Substitutions in a minibinder against a Rhodobacterales SCP domain-containing protein

Target sequence: MNRFASFVAVTALSFVGTTAAAATCVAPANVNQLATEIAAGLNQSRRANGEAPLRFNRRLGQAAMVHACDMGVNDFFDHRGTDGSRPQTRVQSAGYNDCIVAENLAWGYPRSEQIVNGWMNSPGHRRNMLHPRIEEFGIGISQTDKGPYWVLVVGKQC

Starting binder sequence: MNDDDLEEINEEELEELLNEDPRLIIVNIKRLSPTFFLIRFSFIYPDGSIKRVKIRIRLSRREYRQFVRYLKDRHPGSPILFKED

The two are predicted to dock like this:
Amino acid sequence: MNRFASFVAVTALSFVGTTAAAATCVAPANVNQLATEIAAGLNQSRRANGEAPLRFNRRLGQAAMVHACDMGVNDFFDHRGTDGSRPQTRVQSAGYNDCIVAENLAWGYPRSEQIVNGWMNSPGHRRNMLHPRIEEFGIGISQTDKGPYWVLVVGKQC
Amino acid sequence: MNDDDLEEINEEELEELLNEDPRLIIVNIKRLSPTFFLIRFSFIYPDGSIKRVKIRIRLSRREYRQFVRYLKDRHPGSPILFKED
């Protein structure tokens, strides 16, 4: 067993001391400003690379926010939700008739520009940002005491 | 971002680097399979030097959650990216 398993004892003691407060999702007070800044950076990056700008889609925003909340409330960092959902099933549950869906995740970046730059400097995330056939996006942001979770969902309706 | 050319380290070496006093750690997690990960680190030190490394590591679901929680607790403000292959 690796050394990271030995951290279990410290984490387990943390569980004993924690009363489960009602785990509710918290968005940052300036969430709309942050979402606007990410959208601008996303579309600036697309323009710089010869791709058409994306439009906000309310259903993609809902799917993105549901997952940002899930990660923040349940303290995990993964595309798979606590209910077993994945990006495609989350957008479908929000009523998005997806032909294309992709998702970028980040945690801990304090500013929206850093998020856009971080994704653009990561090959798989960059591919999602610059996908030539997507048309729409949604953004979800949850705030935690250990740092924010950032979710970008991009897509194309059928 | 440079998977091919990065020094690959083991768990003991990673623990040593995590226990050094870096100013910032940039973490990029790639899940290769349900329990197997490629994780890239950029360790940024107060003198401005940067050490970039990678590790291929098997983590159960519980171990992965504990590892991410450890990073968030021990190195707050250190950004993490995540992707599945």

The target site included an N-terminal helix bearing Phe4 and Phe7, a loop around Asp75, Phe77 and Asp78, a strand carrying Trp107, and a helical patch around Trp119. The 85-residue binder met it mainly through its second helix and fourth strand. All structures and outcomes here were computed, not measured. Each design was built on the best so far, the incumbent, and compared with it.

The first design carried Ser78→Arg, at a binder loop residue that grazed target Trp107. Predicted affinity was much higher, and this became the incumbent. Arg78 made no steady contact, but the pose shifted: binder Leu81 replaced Ile80 in backbone pairing with target Trp107, and binder Phe82 settled against target Ala106, Ile115, Gly118 and Trp119. The benefit probably came from this new strand register.

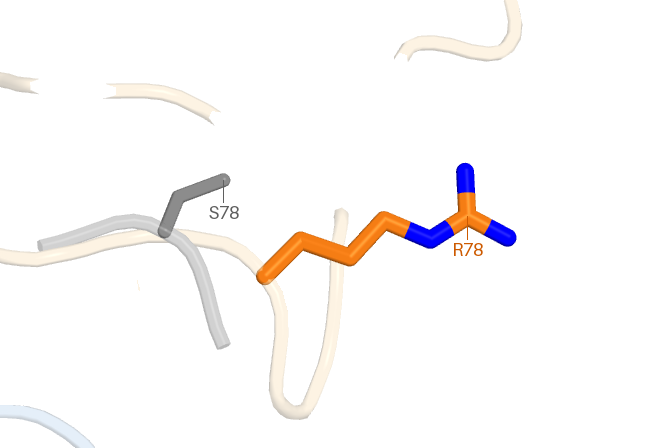
Ser78→Arg, with no target residue near enough to draw; close-ups show old side chains in gray, new ones in orange and target residues in blue. The close-ups each come from a single predicted structure, whose polar contacts are dashed; the text counts only contacts that most of the models share.

Leu14→Met and Tyr64→Lys came next. The first-helix leucine had packed on target Phe4, and the second-helix tyrosine had hydrogen-bonded to the backbone of target Phe77. By the model, this design was far less likely to bind. Lys64 kept that bond and added a salt bridge to target Asp78, but the pose moved and the first helix lost packing on Phe4, perhaps the greater cost.

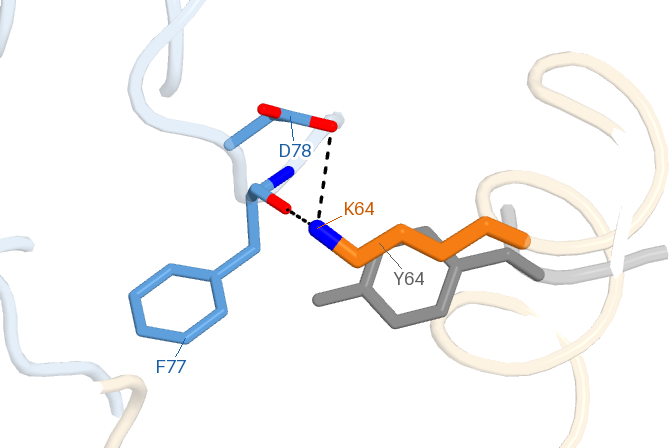
Tyr64→Lys beside target Phe77 and Asp78.

Arg61→Gln, in the second helix, removed a positive charge near target Arg80. Predicted affinity was essentially unchanged, and the incumbent stayed. Gln61 made no steady contact, so the repulsion had apparently mattered little.

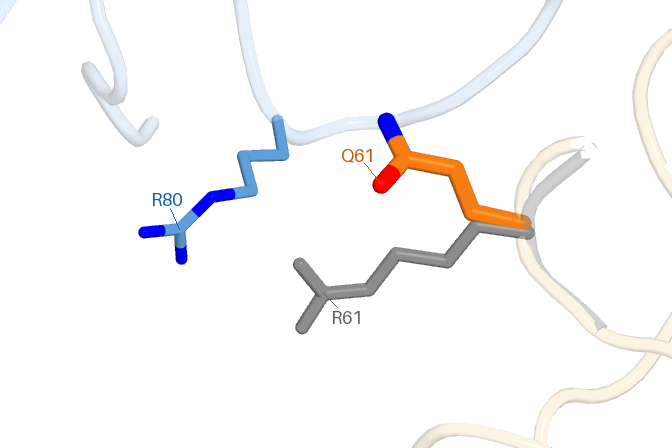
Arg61→Gln near target Arg80.

Asp73→Ser was paired with Leu81→Ile. The second-helix aspartate had formed a salt bridge with target Lys146, while the leucine had packed on target Phe77 and Trp107. The model rated binding much less likely and could not place the binder reliably. Isoleucine branches closer to the backbone and may have fitted poorly against those rings, though either substitution could have been responsible.

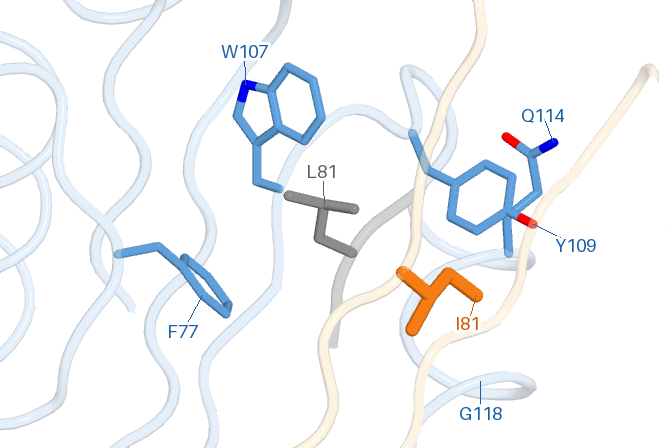
Leu81→Ile among target Phe77, Trp107, Tyr109, Gln114 and Gly118.

Asp73→Gly altered the same partner of target Lys146 alone. The prediction held level, so the incumbent remained. Gly73 had no lasting contact, suggesting that the salt bridge was dispensable and that Leu81→Ile was the likelier cause of the preceding loss.

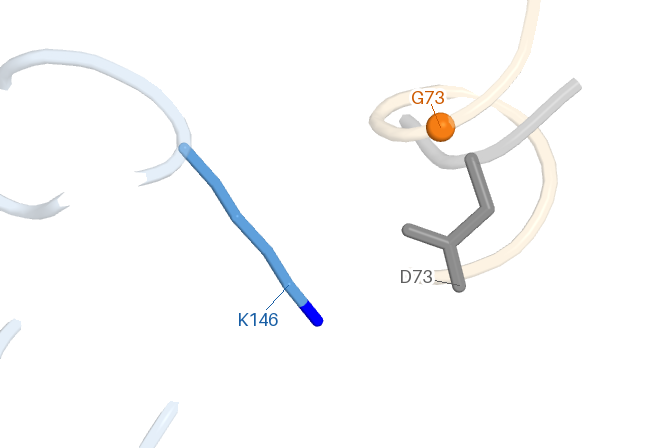
Asp73→Gly near target Lys146.

Another design combined Ile57→Glu, Leu59→Asp, Arg61→Tyr and Gln66→Phe. The first two residues, in the third strand, had brushed target Arg3; Arg61 had lain near target Arg80, and Gln66 had packed on target Phe7. Predicted affinity fell sharply, with no dependable pose. Two new charges at hydrophobic strand positions might have disturbed the binder's fold, but no substitution was isolated.

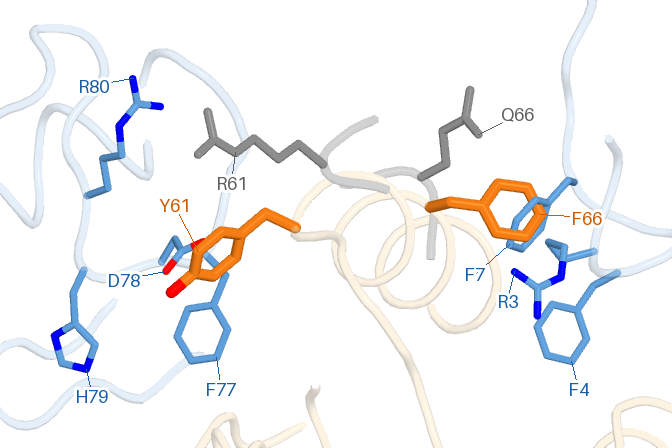
Arg61→Tyr and Gln66→Phe laid onto the earlier pose, with target Arg3, Phe4, Phe7 and Phe77 through Arg80.

Leu59→Asp, at the residue skimming target Arg3, was then joined by Lys72→Tyr. This second-helix lysine had formed a salt bridge with target Asp75, packed on Trp107 and hydrogen-bonded to Tyr149. The pair was far less likely to bind, by the model. Tyr72 packed on target Trp107 and Lys146, while Asp59 found no steady partner and the first helix lost contacts with target Arg3 and Phe4. Asp59, shared with the preceding design, was a plausible but unproven cause.

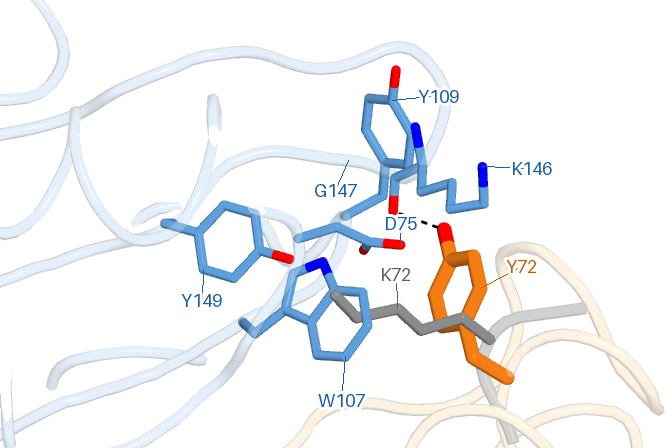
Lys72→Tyr with target Asp75, Trp107, Tyr109, Lys146, Gly147 and Tyr149.

Tyr64→Phe, Lys72→Ala, Asp73→Glu and Phe82→Met were made together. The original residues had engaged, respectively, the target's Phe77 backbone, Asp75 and Trp107, Lys146, and the Trp119 patch. Modelled affinity was much lower, and the binder's position became uncertain. Losing a hydroxyl, a long side chain and an aromatic ring at once may have removed too many anchors.

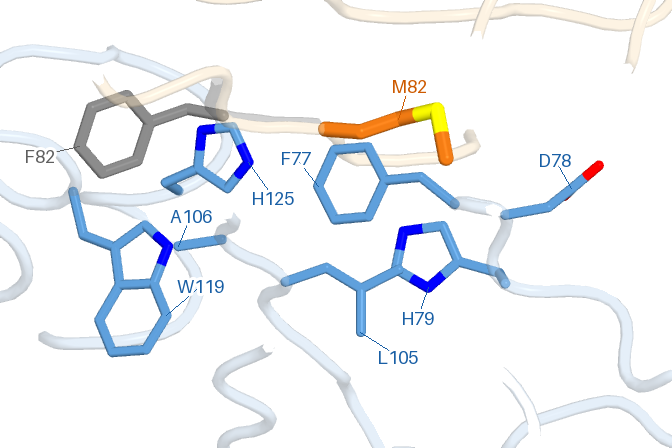
Phe82→Met with target Phe77, Asp78, His79, Leu105, Ala106, Trp119 and His125.

Tyr64→Ala and Arg69→Gln changed two second-helix residues, one bonded to the backbone of target Phe77 and the other in a salt bridge with target Asp75. Binding became far less likely in the model, which gave no trustworthy arrangement. These polar links probably helped hold the helix against the target loop, although their separate contributions were unknown.

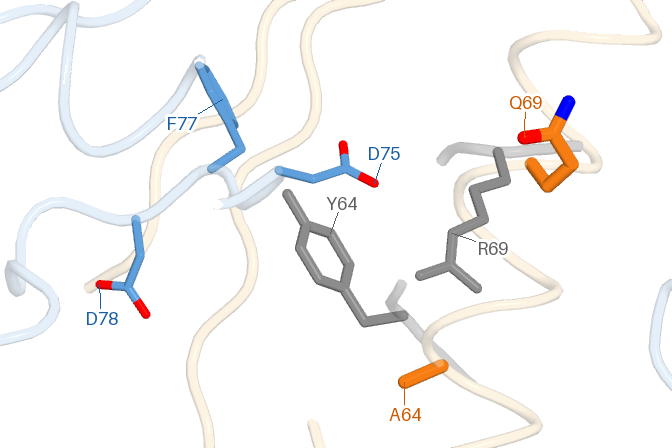
Tyr64→Ala and Arg69→Gln facing target Asp75, Phe77 and Asp78.

Arg61→Gln, near target Arg80, returned alongside Lys83→Leu. This fourth-strand lysine had packed on target Phe77, Asp78 and Leu105, with a salt bridge to Asp78. Predicted affinity was higher, and both substitutions entered the incumbent. Leu83 packed on target Phe77, Asp78 and His79 and kept a backbone bond to His125, while Gln61 only grazed Asp78. Since Gln61 alone had been neutral, the leucine probably supplied the gain, its nonpolar side chain suiting the neighboring rings.

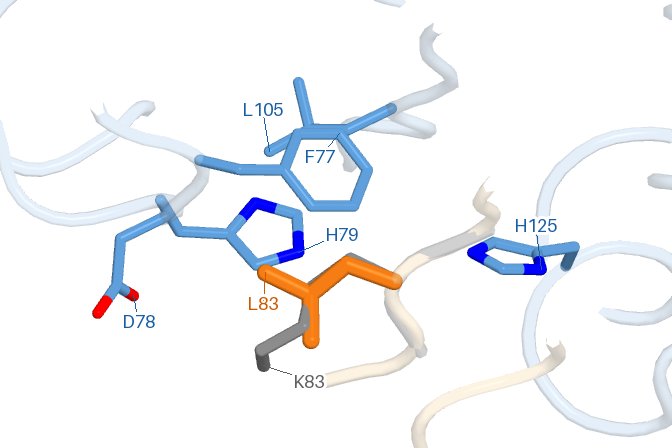
Lys83→Leu with target Phe77, Asp78, His79, Leu105 and His125.

Arg31→Tyr, Arg62→Phe, Lys72→Ile and Pro79→Ile followed. Arg31, in the first strand, had formed a salt bridge with target Asp78, and second-helix Arg62 had lacked a steady partner. Lys72 had engaged target Asp75, Trp107 and Tyr149, and fourth-strand Pro79 had rested on Trp107. The model found this design more likely to bind, and it became the incumbent. Tyr31 hydrogen-bonded to target Asp78, Phe62 packed on target Thr11, and Ile72 packed on target Trp107 and Lys146, while Ile79 made only glancing contacts. Binder Leu24, Arg65 and Val68 gained packing on target Tyr109, Phe76 and Trp107, respectively. Broader packing plausibly outweighed the lost salt bridges, but the credit belonged to the group.

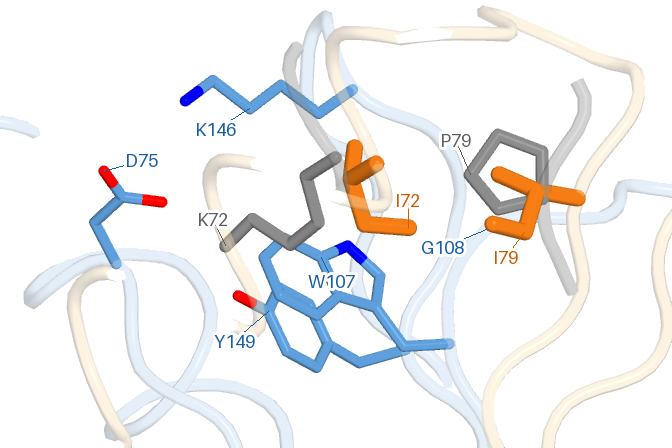
Lys72→Ile and Pro79→Ile with target Asp75, Trp107, Gly108, Lys146 and Tyr149.

Ile57→Phe and Phe82→Ile replaced a residue that now skimmed target Phe4 and the ring lying in the target's Trp119 patch. Predicted affinity dropped. Phe57 made no steady contact, and Ile82 kept target Gly118 and Trp119 and reached His125, but lost Ala106 and Ile115. The smaller side chain may have filled the patch less well.

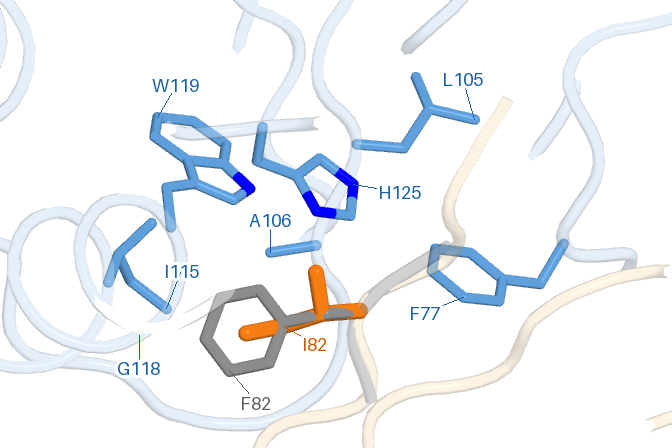
Phe82→Ile with target Phe77, Leu105, Ala106, Ile115, Gly118, Trp119 and His125.

Ile79→Leu was combined with Asp85→His. The isoleucine had lightly touched target Trp107, Gly108 and Tyr109, and the terminal aspartate had hydrogen-bonded to target His79 and Asn128. This design was less likely to bind, by the model. Leu79 packed on Trp107, but binder Leu24 and Val68 lost their packing, and His85 made only a backbone bond to His79. Either loss could have contributed.

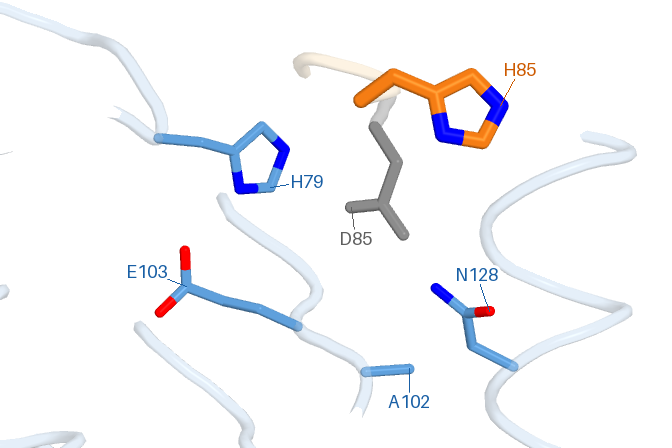
Asp85→His with target His79, Ala102, Glu103 and Asn128.

Glu11→Arg and Phe67→Met altered the first and second helices, where both residues had packed on target Phe4 and Phe67 also on target Phe7. Predicted affinity scarcely moved, and the incumbent was retained. Neither new residue held a contact, and binder Tyr70 left Phe7, suggesting that this packing was not essential here.

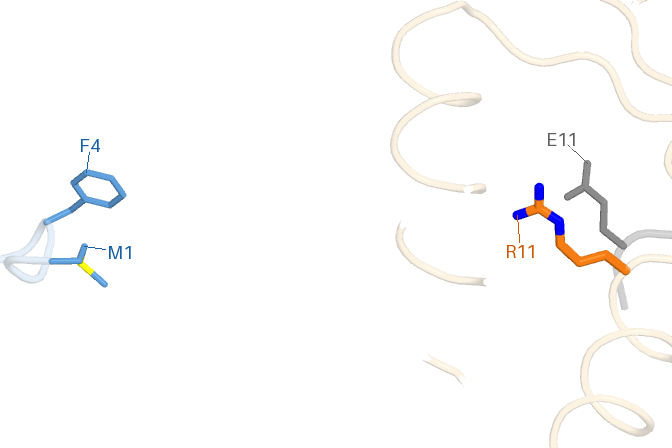
Glu11→Arg near target Met1 and Phe4.

Tyr70→Met and Glu84→Asp accompanied two reversions, Ile72→Lys and Leu83→Lys. Tyr70 had packed on target Phe7, Ile72 on Trp107 and Lys146, and Leu83 on Phe77 through His79; Glu84 had touched His79, Ser122 and His125. Modelled affinity was lower. Both lysines regained their salt bridges, Met70 made no steady contact, and Asp84 bonded to target Gly124 and His125. Binder Leu24 and Val68 lost their packing. The result fitted a preference for nonpolar residues at binder positions 72 and 83 without isolating it.

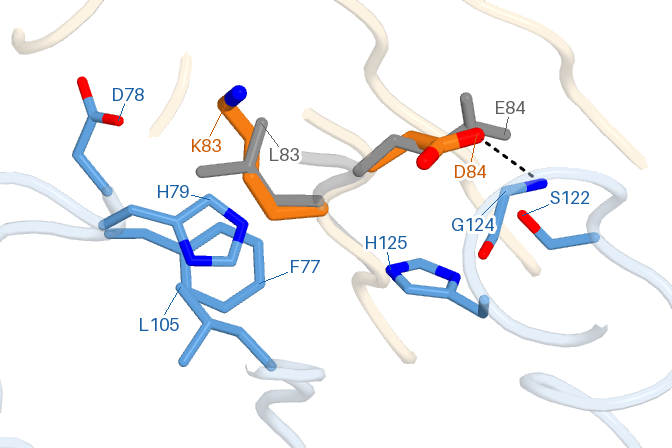
Leu83→Lys and Glu84→Asp with target Phe77, Asp78, His79, Leu105, Ser122, Gly124 and His125.

Ile79→Met changed only the residue grazing target Trp107, Gly108 and Tyr109. By the model, binding was far less likely. Met79 packed on Trp107, yet binder Arg65, Arg69 and Ile80 lost packing on target Phe76, Asp75 and Tyr109, respectively. Isoleucine, branched near the backbone, may have positioned the strand better than methionine or leucine, though the contacts did not fully explain so large a drop.

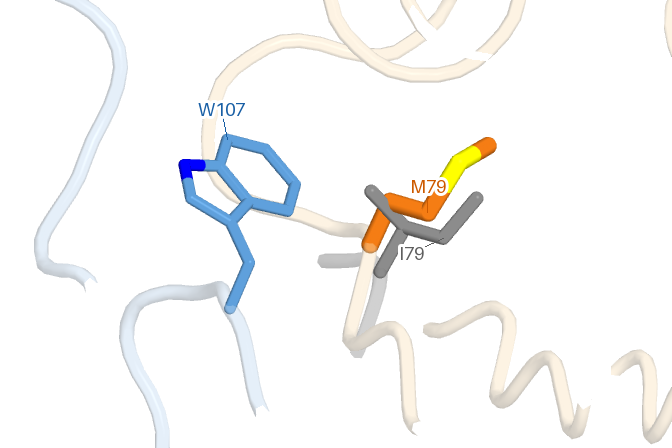
Ile79→Met beside target Trp107.

The best design carried Arg31→Tyr, Arg61→Gln, Arg62→Phe, Lys72→Ile, Ser78→Arg, Pro79→Ile and Lys83→Leu. Its predicted affinity was far above the starting design's, and its interface was modelled with confidence.

Final binder sequence: MNDDDLEEINEEELEELLNEDPRLIIVNIKYLSPTFFLIRFSFIYPDGSIKRVKIRIRLSQFEYRQFVRYLIDRHPGRIILFLED

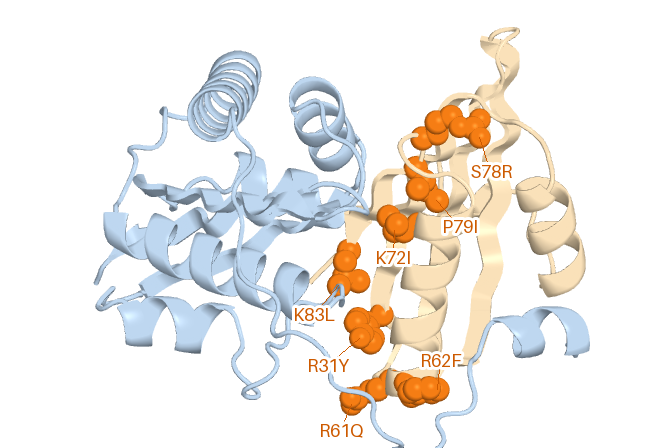
The final complex, with the target pale blue, the binder pale orange and side chains that differ from the start as orange spheres.

Against this target, the predictions favored a binder strand paired with the backbone of target Trp107, in the register that appeared with binder Arg78. That strand did best with leucine at 81 against target Phe77 and Trp107, an aromatic ring at 82 in the Trp119 patch, leucine at 83 beside target Phe77 and His79, and isoleucine at 79. On the second helix, the favored design kept Tyr64 and Arg69 as polar links to the target's Asp75 to Phe77 loop, with nonpolar Ile72 on Trp107, though none was tested alone. Binder positions 61 and 73 tolerated neutral replacements. The predictions argued against methionine at 79 and, less directly, against aspartate at 59, isoleucine at 81 or 82, and giving up packing for a salt bridge.